The target is a coenzyme Q-binding protein COQ10 START domain-containing protein from Actinokineospora: MCHYSHTATAAVPADEVFAYLADVRHLPEFFPRMVSAEPVGEQPSGNREVAIETDVDGERVAAKAWVLVDPETRSLRWGADGPNDYHGCLQVTDIGAGECSIEVSLHTARTDDPDVQSGIEMTVAQLTQAVAAA

The starting binder is a nanobody: QVQLVESGGGLVQAGGSLRLSCAASGSLFSSKDMGWYRQAPGKQRELVAAISVDRRTDYADSVKGRFTISRDNAKNTVYLQMNSLKPGDTAVYYCNLDYADAFAEIEYWGQGTQVTVSS

Modelled complex:
Amino acid sequence: MCHYSHTATAAVPADEVFAYLADVRHLPEFFPRMVSAEPVGEQPSGNREVAIETDVDGERVAAKAWVLVDPETRSLRWGADGPNDYHGCLQVTDIGAGECSIEVSLHTARTDDPDVQSGIEMTVAQLTQAVAAA
Amino acid sequence: QVQLVESGGGLVQAGGSLRLSCAASGSLFSSKDMGWYRQAPGKQRELVAAISVDRRTDYADSVKGRFTISRDNAKNTVYLQMNSLKPGDTAVYYCNLDYADAFAEIEYWGQGTQVTVSS
């Protein structure tokens, strides 16, 4: 069972980071390789279904993910309904002085280590940059 | 799109051998990890063997030393050599191509091929 994580700080208030990441229209701007994201439904659990396209080695590939935005914890959770228990969490924590901590974690029973770890590191960096520019 | 087609299943006597093949269509095979899963009636689908692009392998404990996974990237084919088969190996065997990154898991599955091991 594999767990991946990355944490960084940003000189941006936590609520501003969370407001940005909670909007599905922004997901392709900070998740690497993601070309498009579109809400397509809702699961019985209340999680949103999002259809995505991602660029894998020059080939555009379609996938579907469930997504849960939780404003009480300032978290974004996502995953797939396959046998590998694939899911991730991005959490924003206020650390004072107009700064926040951004942690991305991801869990899967089956690993693709280079693309998962590098992807979460790039996601945090791109999110931080996108919010700072706004 | 990726399609996966398994072949090579069948009925075999305990102690026998079978070789499963999985032919993949599409351009992703040579860059992605492949695996074999199995599902017996009333049980959850379980990983049997996995092979990375670099041909690193991983096996379920129940099949170590008896099963060998291999891949031929030029033919877009992954193989499972099954030796010393036991009745407990009876299941439908599925080929899988799996990719994951920071947001998505993309899985392709074959239709499955039945393996039946008689005592």

Residues are numbered sequentially along each chain, not by an antibody scheme. The site includes a hydrophobic pocket lined by the target's L27, F31, M34, I52, A65 and W78, with its P83, N84, Y86 and R110 nearby. The binder's CDR3 reaches into the pocket, while its CDR1 meets the target's V56, D57 and E59.

All structures and effects on binding here are computed predictions, plausible guesses that have not been measured. Every mutation is in the binder and is made on the template, meaning the best design so far.

## Design 1: positions 53 and 100

Could V53->R and A100->Q cost the binder some of its grip? No, the predicted grip tightens, and this becomes the template.

In CDR2, V53 has no steady contact, whereas arginine forms a salt bridge with the target's D113. In CDR3, A100 rests only on the target's Y86; the longer glutamine also reaches its R110 and hydrogen-bonds to its T108. Either mutation could account for the gain.

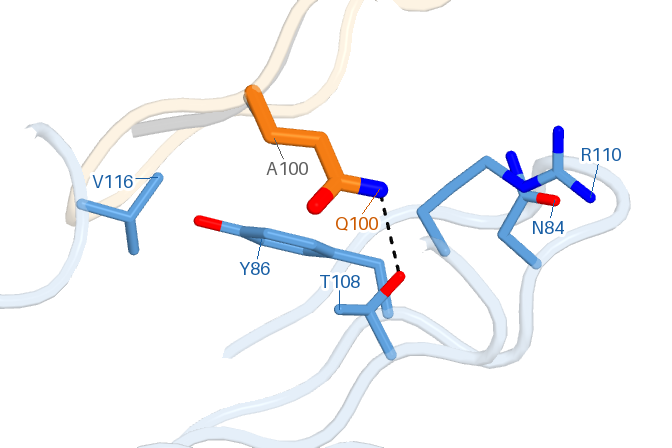
A100->Q near the target's Y86, T108 and R110, with the old side chain gray, the new one orange and target residues blue. Only one of the repeated predictions is pictured each time, with dashes for its possible hydrogen bonds; only those that persist from model to model count as bonds in the text.

## Design 2: positions 99, 102 and 104

Were the binder to carry Y99->R, A102->G and A104->R, how would it fare? It is predicted to do far worse than the template.

In the template's CDR3, Y99 lies against the target's V56, A102 against its G119 and I120, and the backbone of A104 bonds to its Y86. The mutant cannot be placed reliably. Added charges and a flexible glycine may suit this largely nonpolar surface poorly.

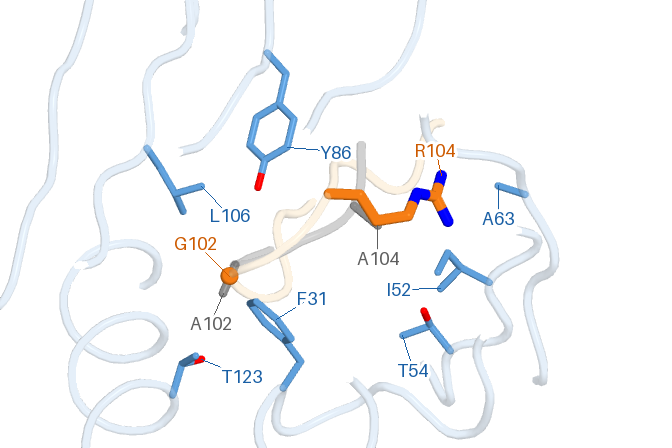
A102->G and A104->R near the target's F31, I52, T54 and Y86.

## Design 3: positions 27, 100 and 107

Should I expect S27->K, Q100->S and E107->Q to change binding? No, predicted binding stays about the same, and the template is kept.

In CDR1, K27 trades a hydrogen bond to the target's D57 for contact with its E59. S100 loses the bond to the target's T108, and Q107 only grazes its P83 and N84. These losses leave the even result unexplained, but suggest that the bonds involved are dispensable.

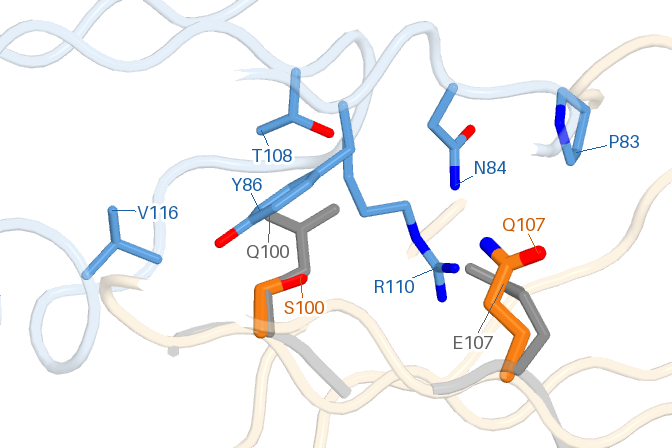
Q100->S and E107->Q near the target's P83, N84, Y86 and T108.

## Design 4: position 103

Will F103->V let the binder engage the target more strongly? No, the model has it engaging less strongly.

The binder's F103 fills the hydrophobic pocket. Valine keeps the backbone bond to the target's Y86 and still touches its F31 and M34, but loses L27, I52, A65 and W78. As the only mutation, it points to a need for a large side chain here.

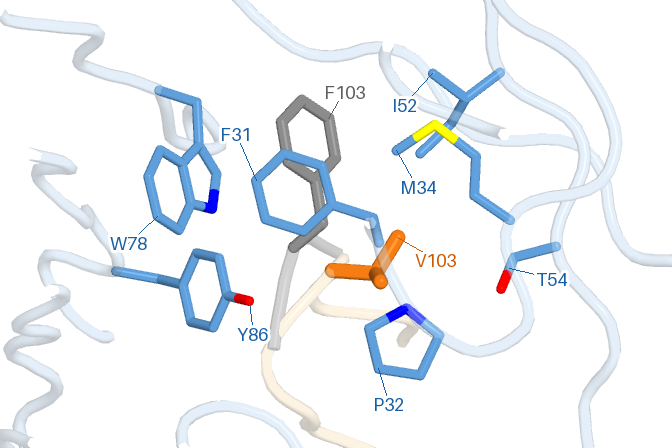
F103->V near the target's F31, M34, I52 and W78.

## Design 5: positions 103, 107 and 108

Could F103->L, E107->G and Y108->V loosen the binder's hold? Yes, the predicted hold is far looser.

These mutations shrink the pocket residue, remove the side chain that meets the target's P83 and N84, and replace a tyrosine that brushes its V56 and V61. No dependable bound structure emerges, so the blame cannot be divided.

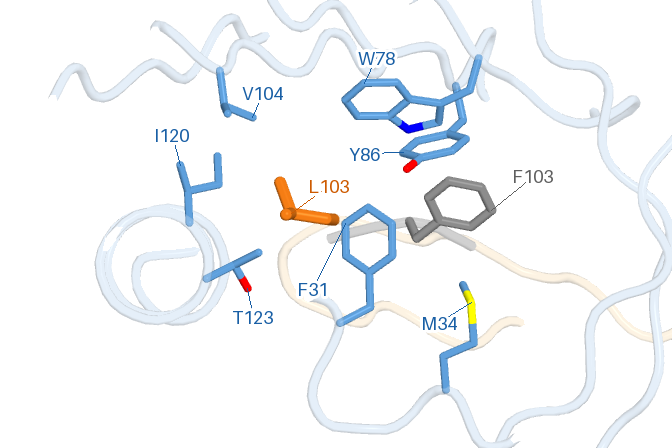
F103->L near the target's F31, M34, W78 and Y86.

## Design 6: position 108

How would a binder with Y108->I compare with the template? Its binding is predicted to be worse.

Tyrosine makes only glancing contact with the target's V56 and V61, and isoleucine makes no steady contact. So small a loss hardly explains the result; the ring may help support the shape of CDR3.

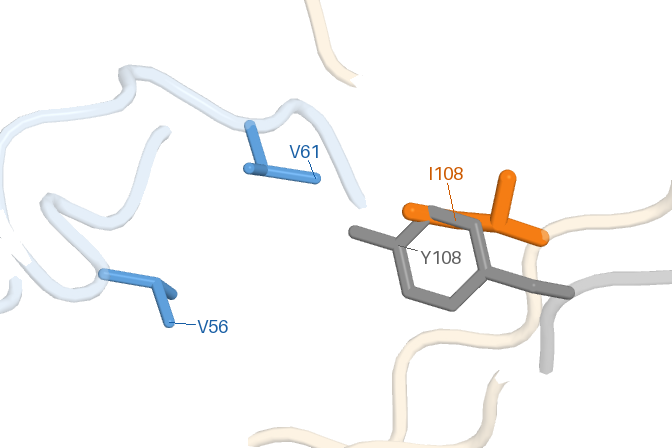
Y108->I near the target's V56 and V61.

## Design 7: positions 102 and 103

Should I expect A102->V and F103->I to leave binding intact? No, the prediction is a change for the worse.

V102 keeps alanine's contacts and adds the target's F31 and a backbone bond to its Y86. I103, however, falls short of the target's L27 and A65. An underfilled pocket is the likelier cause, given design 4.

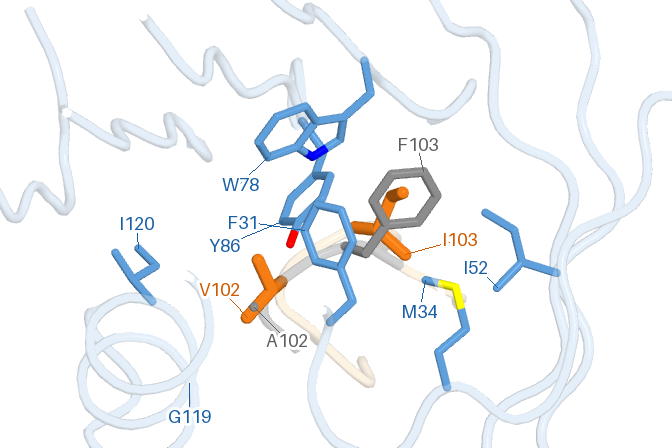
F103->I and A102->V near the target's F31, M34, W78 and I120.

## Design 8: positions 105 and 106

Will E105->P and I106->V strengthen the interaction? No, the modelled interaction is far weaker.

P105 sits against the target's A80 and Y86 but gives up glutamate's hydrogen bond to its N84. The shorter V106 keeps the target's V61 and loses A63. Proline also restricts the backbone, which may distort the loop.

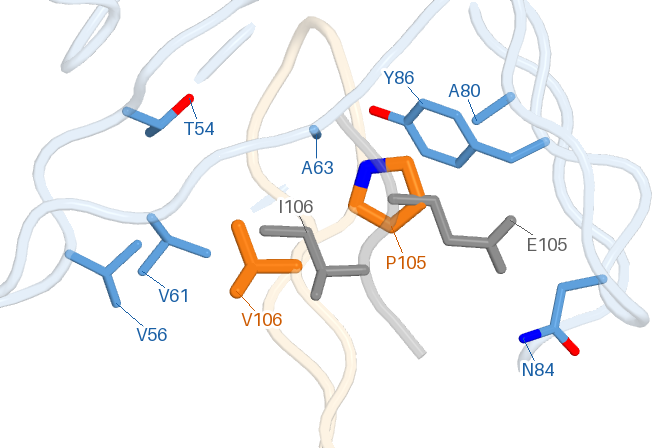
E105->P and I106->V near the target's V61, A63, N84 and Y86.

## Design 9: positions 52, 100 and 102

Could S52->T, Q100->I and A102->S cost the binder some grip? Yes, a great deal, by prediction.

In CDR2, position 52 slips from firm to faint contact with the target's T111. I100 touches the target's Y86 and V116 but cannot hydrogen-bond to T108. S102 loses the backbone bond to the target's W78 and the contact with G119 and I120, perhaps because a hydroxyl is unwelcome in that nonpolar spot.

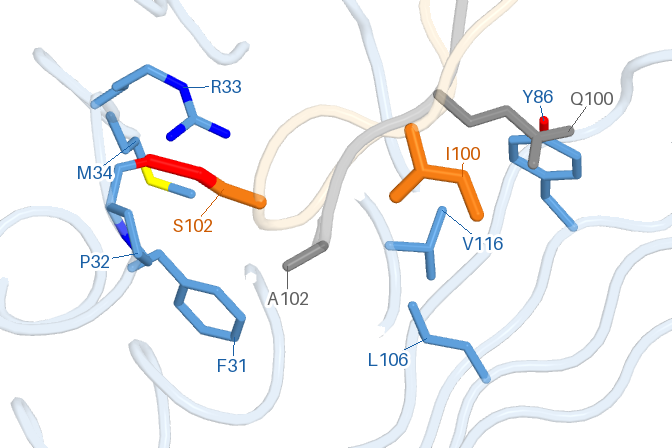
A102->S and Q100->I near the target's F31, R33, Y86 and V116.

## Design 10: positions 98, 101 and 102

Were the binder to carry D98->G, D101->E and A102->V, how would it fare? Worse than the template, the model suggests.

E101 gains a salt bridge with the target's R33, and V102 again adds its F31. G98 loses a hydrogen bond to the target's N84 and most contact with R110. That loss, or a floppier CDR3, may outweigh the gains.

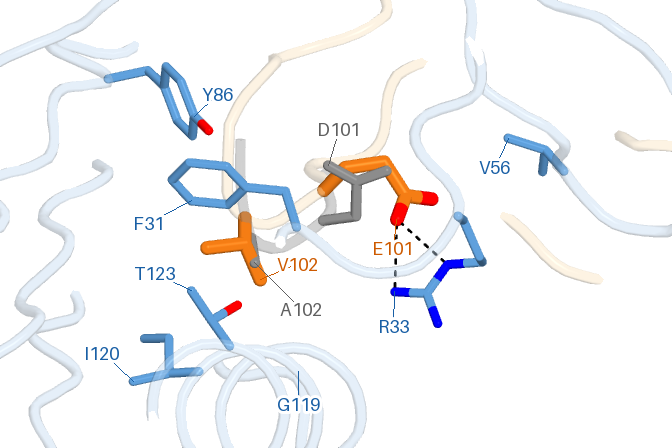
A102->V and D101->E near the target's F31, R33, Y86 and I120.

## Design 11: positions 33 and 98

Should I expect D33->Q and D98->V to change binding? Yes, for the better in the prediction, and this becomes the template.

In CDR1, Q33 keeps aspartate's bond to the backbone of the target's T111 and adds one to its R110. V98 gives up the bond to the target's N84 but, unlike glycine, stays against R110. Shedding two negative charges may also help, since the target carries D112, D113 and D115 nearby.

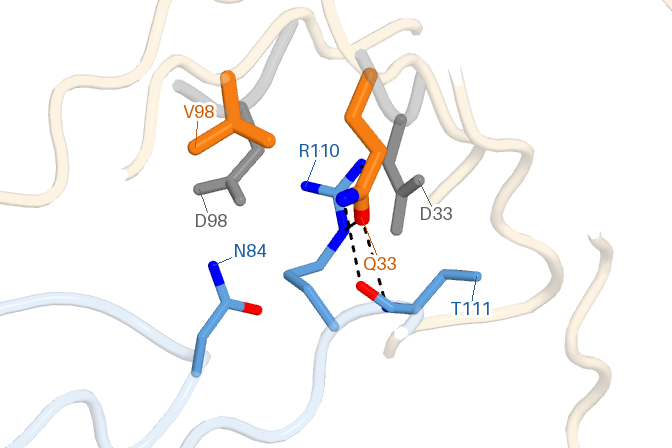
D33->Q and D98->V near the target's N84, R110 and T111.

## Design 12: position 105

Will E105->D let the binder engage more strongly? No, predicted binding is about equal, and the template stays.

Aspartate loses glutamate's hydrogen bond to the target's T108, but keeps the one to N84 and the contact with Y86. Either acid seems long enough for what matters here.

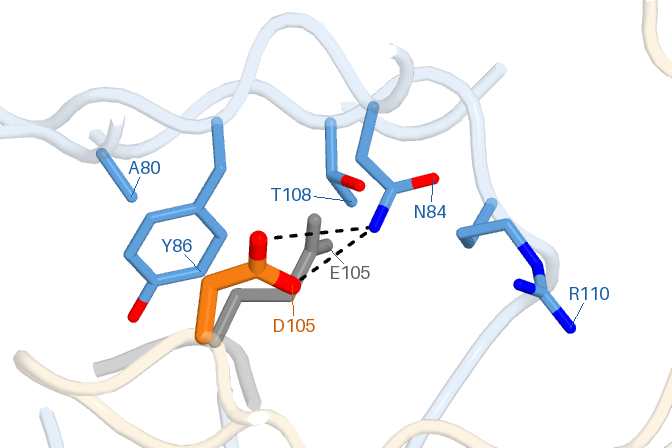
E105->D near the target's N84, Y86 and T108.

## Design 13: positions 103 and 105

Could F103->L and E105->L weaken the binder's grip? Yes, the computed grip loosens.

L103 loses the target's L27, I52 and A65. L105 still lies against the target's N84 and Y86, but its side chain cannot hydrogen-bond. Poorer pocket filling and the missing polar group could both contribute.

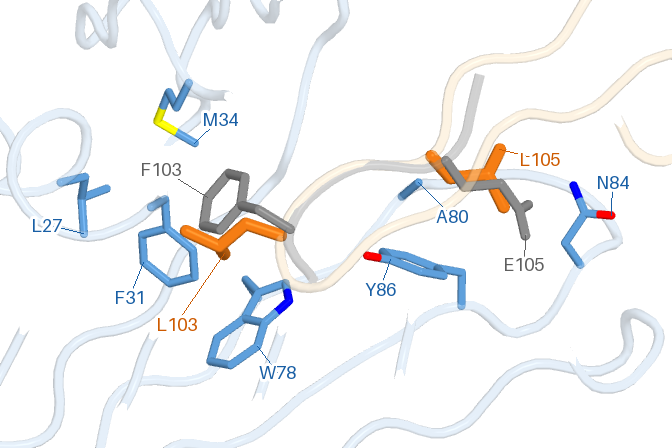
F103->L and E105->L near the target's F31, W78, N84 and Y86.

## Design 14: positions 29, 34 and 103

With F29->W, M34->L and F103->L, how would the binder compare with the template? It is expected to bind less well.

In CDR1, position 29 has no steady contact before or after, and position 34 keeps its backbone bond to the target's R110. L103 again misses the target's L27 and A65, making it the main suspect.

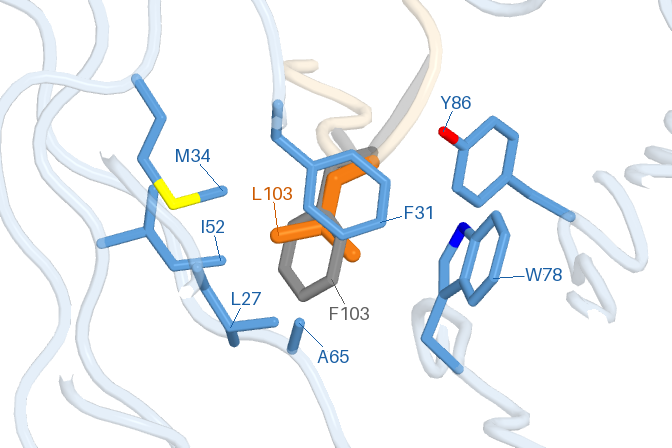
F103->L near the target's L27, F31, A65 and W78.

## Design 15: positions 98 and 104

Should I expect V98->P and A104->P to leave binding intact? No, predicted binding becomes far worse.

P98 still meets the target's R110. P104 touches the target's I52 and T54 but loses the backbone bond to Y86. Proline has no amide hydrogen to donate, and two of them may also force CDR3 out of shape.

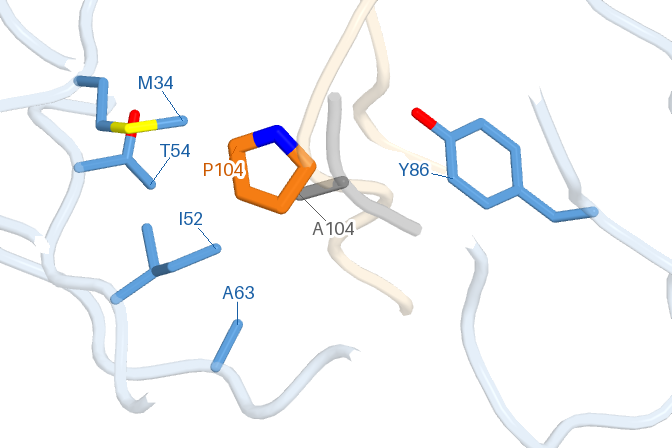
A104->P near the target's I52, T54 and Y86.

## Design 16: position 52

Will S52->T let the binder engage more strongly? Yes, the model says so, and this becomes the template.

In this template serine only skims the target's T111, while threonine rests against it, presumably helped by its extra methyl. The same mutation appears in design 9, so that loss probably comes from its companions or the different template.

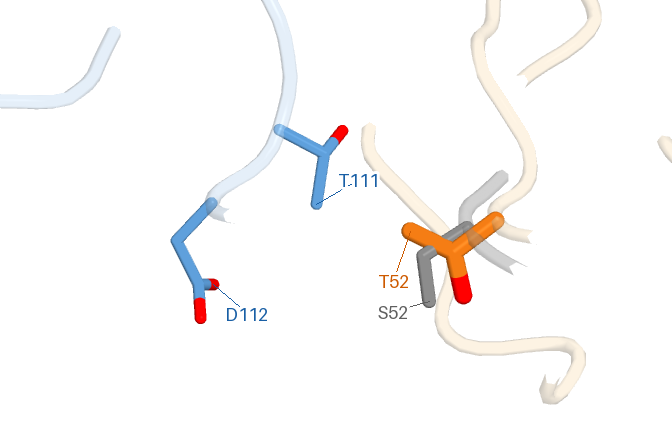
S52->T near the target's T111 and D112.

## Design 17: positions 31, 104 and 107

Could S31->N, A104->T and E107->L cost the binder some grip? No, the predicted grip tightens, making this the template.

Position 31 has no steady contact either way. T104 keeps the backbone bond to the target's Y86 and adds a hydrogen bond to its T54. L107 exchanges a bond to the target's N84 for nonpolar contact with its P83. The binder's D58 also gains a salt bridge with the target's R110, and no single change can be credited.

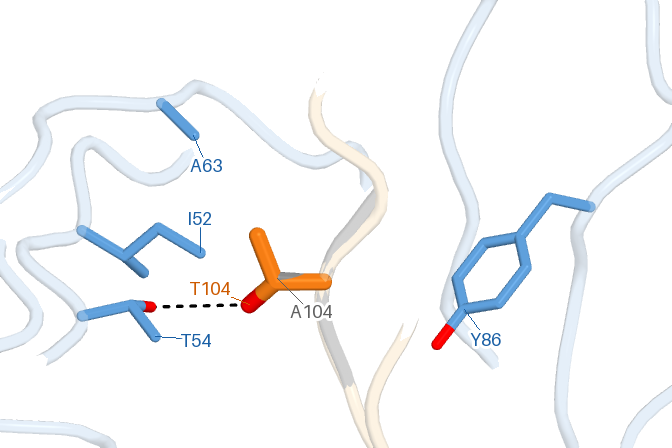
A104->T near the target's I52, T54, A63 and Y86.

## Design 18: positions 30 and 58

Were the binder to carry S30->R and D58->M, how would it fare? Worse than the template, by prediction.

Position 30 makes no steady contact as either residue. M58 spreads across the target's A109, R110 and T111 but cannot form aspartate's salt bridge with R110, which plausibly explains the decline.

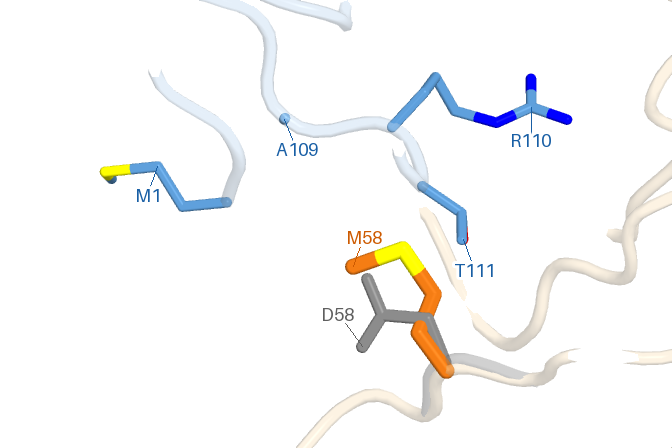
D58->M near the target's A109, R110 and T111, with the old binder laid onto the new pose.

## What the target wants

Design 17 is the best overall, with a confidently modelled interface and far better predicted binding than the start. It carries S31->N, D33->Q, S52->T, V53->R, D98->V, A100->Q, A104->T and E107->L.

Its sequence is: QVQLVESGGGLVQAGGSLRLSCAASGSLFSNKQMGWYRQAPGKQRELVAAITRDRRTDYADSVKGRFTISRDNAKNTVYLQMNSLKPGDTAVYYCNLVYQDAFTEILYWGQGTQVTVSS

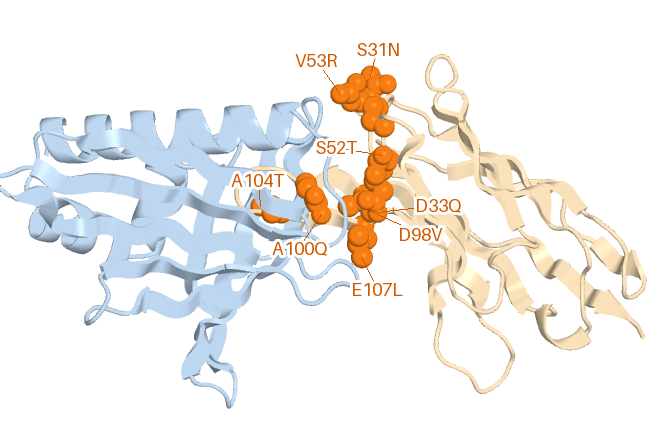
The whole final complex, with the target pale blue, the binder pale orange and side chains that differ from the start as orange spheres.

The predictions favor a CDR3 anchored by F103, whose ring fills the pocket; every design with valine, leucine or isoleucine there does worse. The binder's backbone at 101, 103 and 104 bonds to the target's Y86, and at 102 to its W78. Around this core, the favored side chains are alanine at 102, a small hydrogen-bonding threonine at 104, either acid at 105 for the target's N84, and nonpolar I106 and L107 for its V61 and P83. Y108 is worth keeping despite its light contact.

Around the target's T108 to D113, the predictions favor polar Q33 and Q100, nonpolar V98, threonine at 52, a negative D58 for the target's R110, and a positive R53 near its acidic residues. Apart from T52, these preferences come from combined mutations and are less certain.

The models argue against shrinking F103, removing the charge at 58, and putting glycine or proline into CDR3, though the last two are only tested alongside other mutations.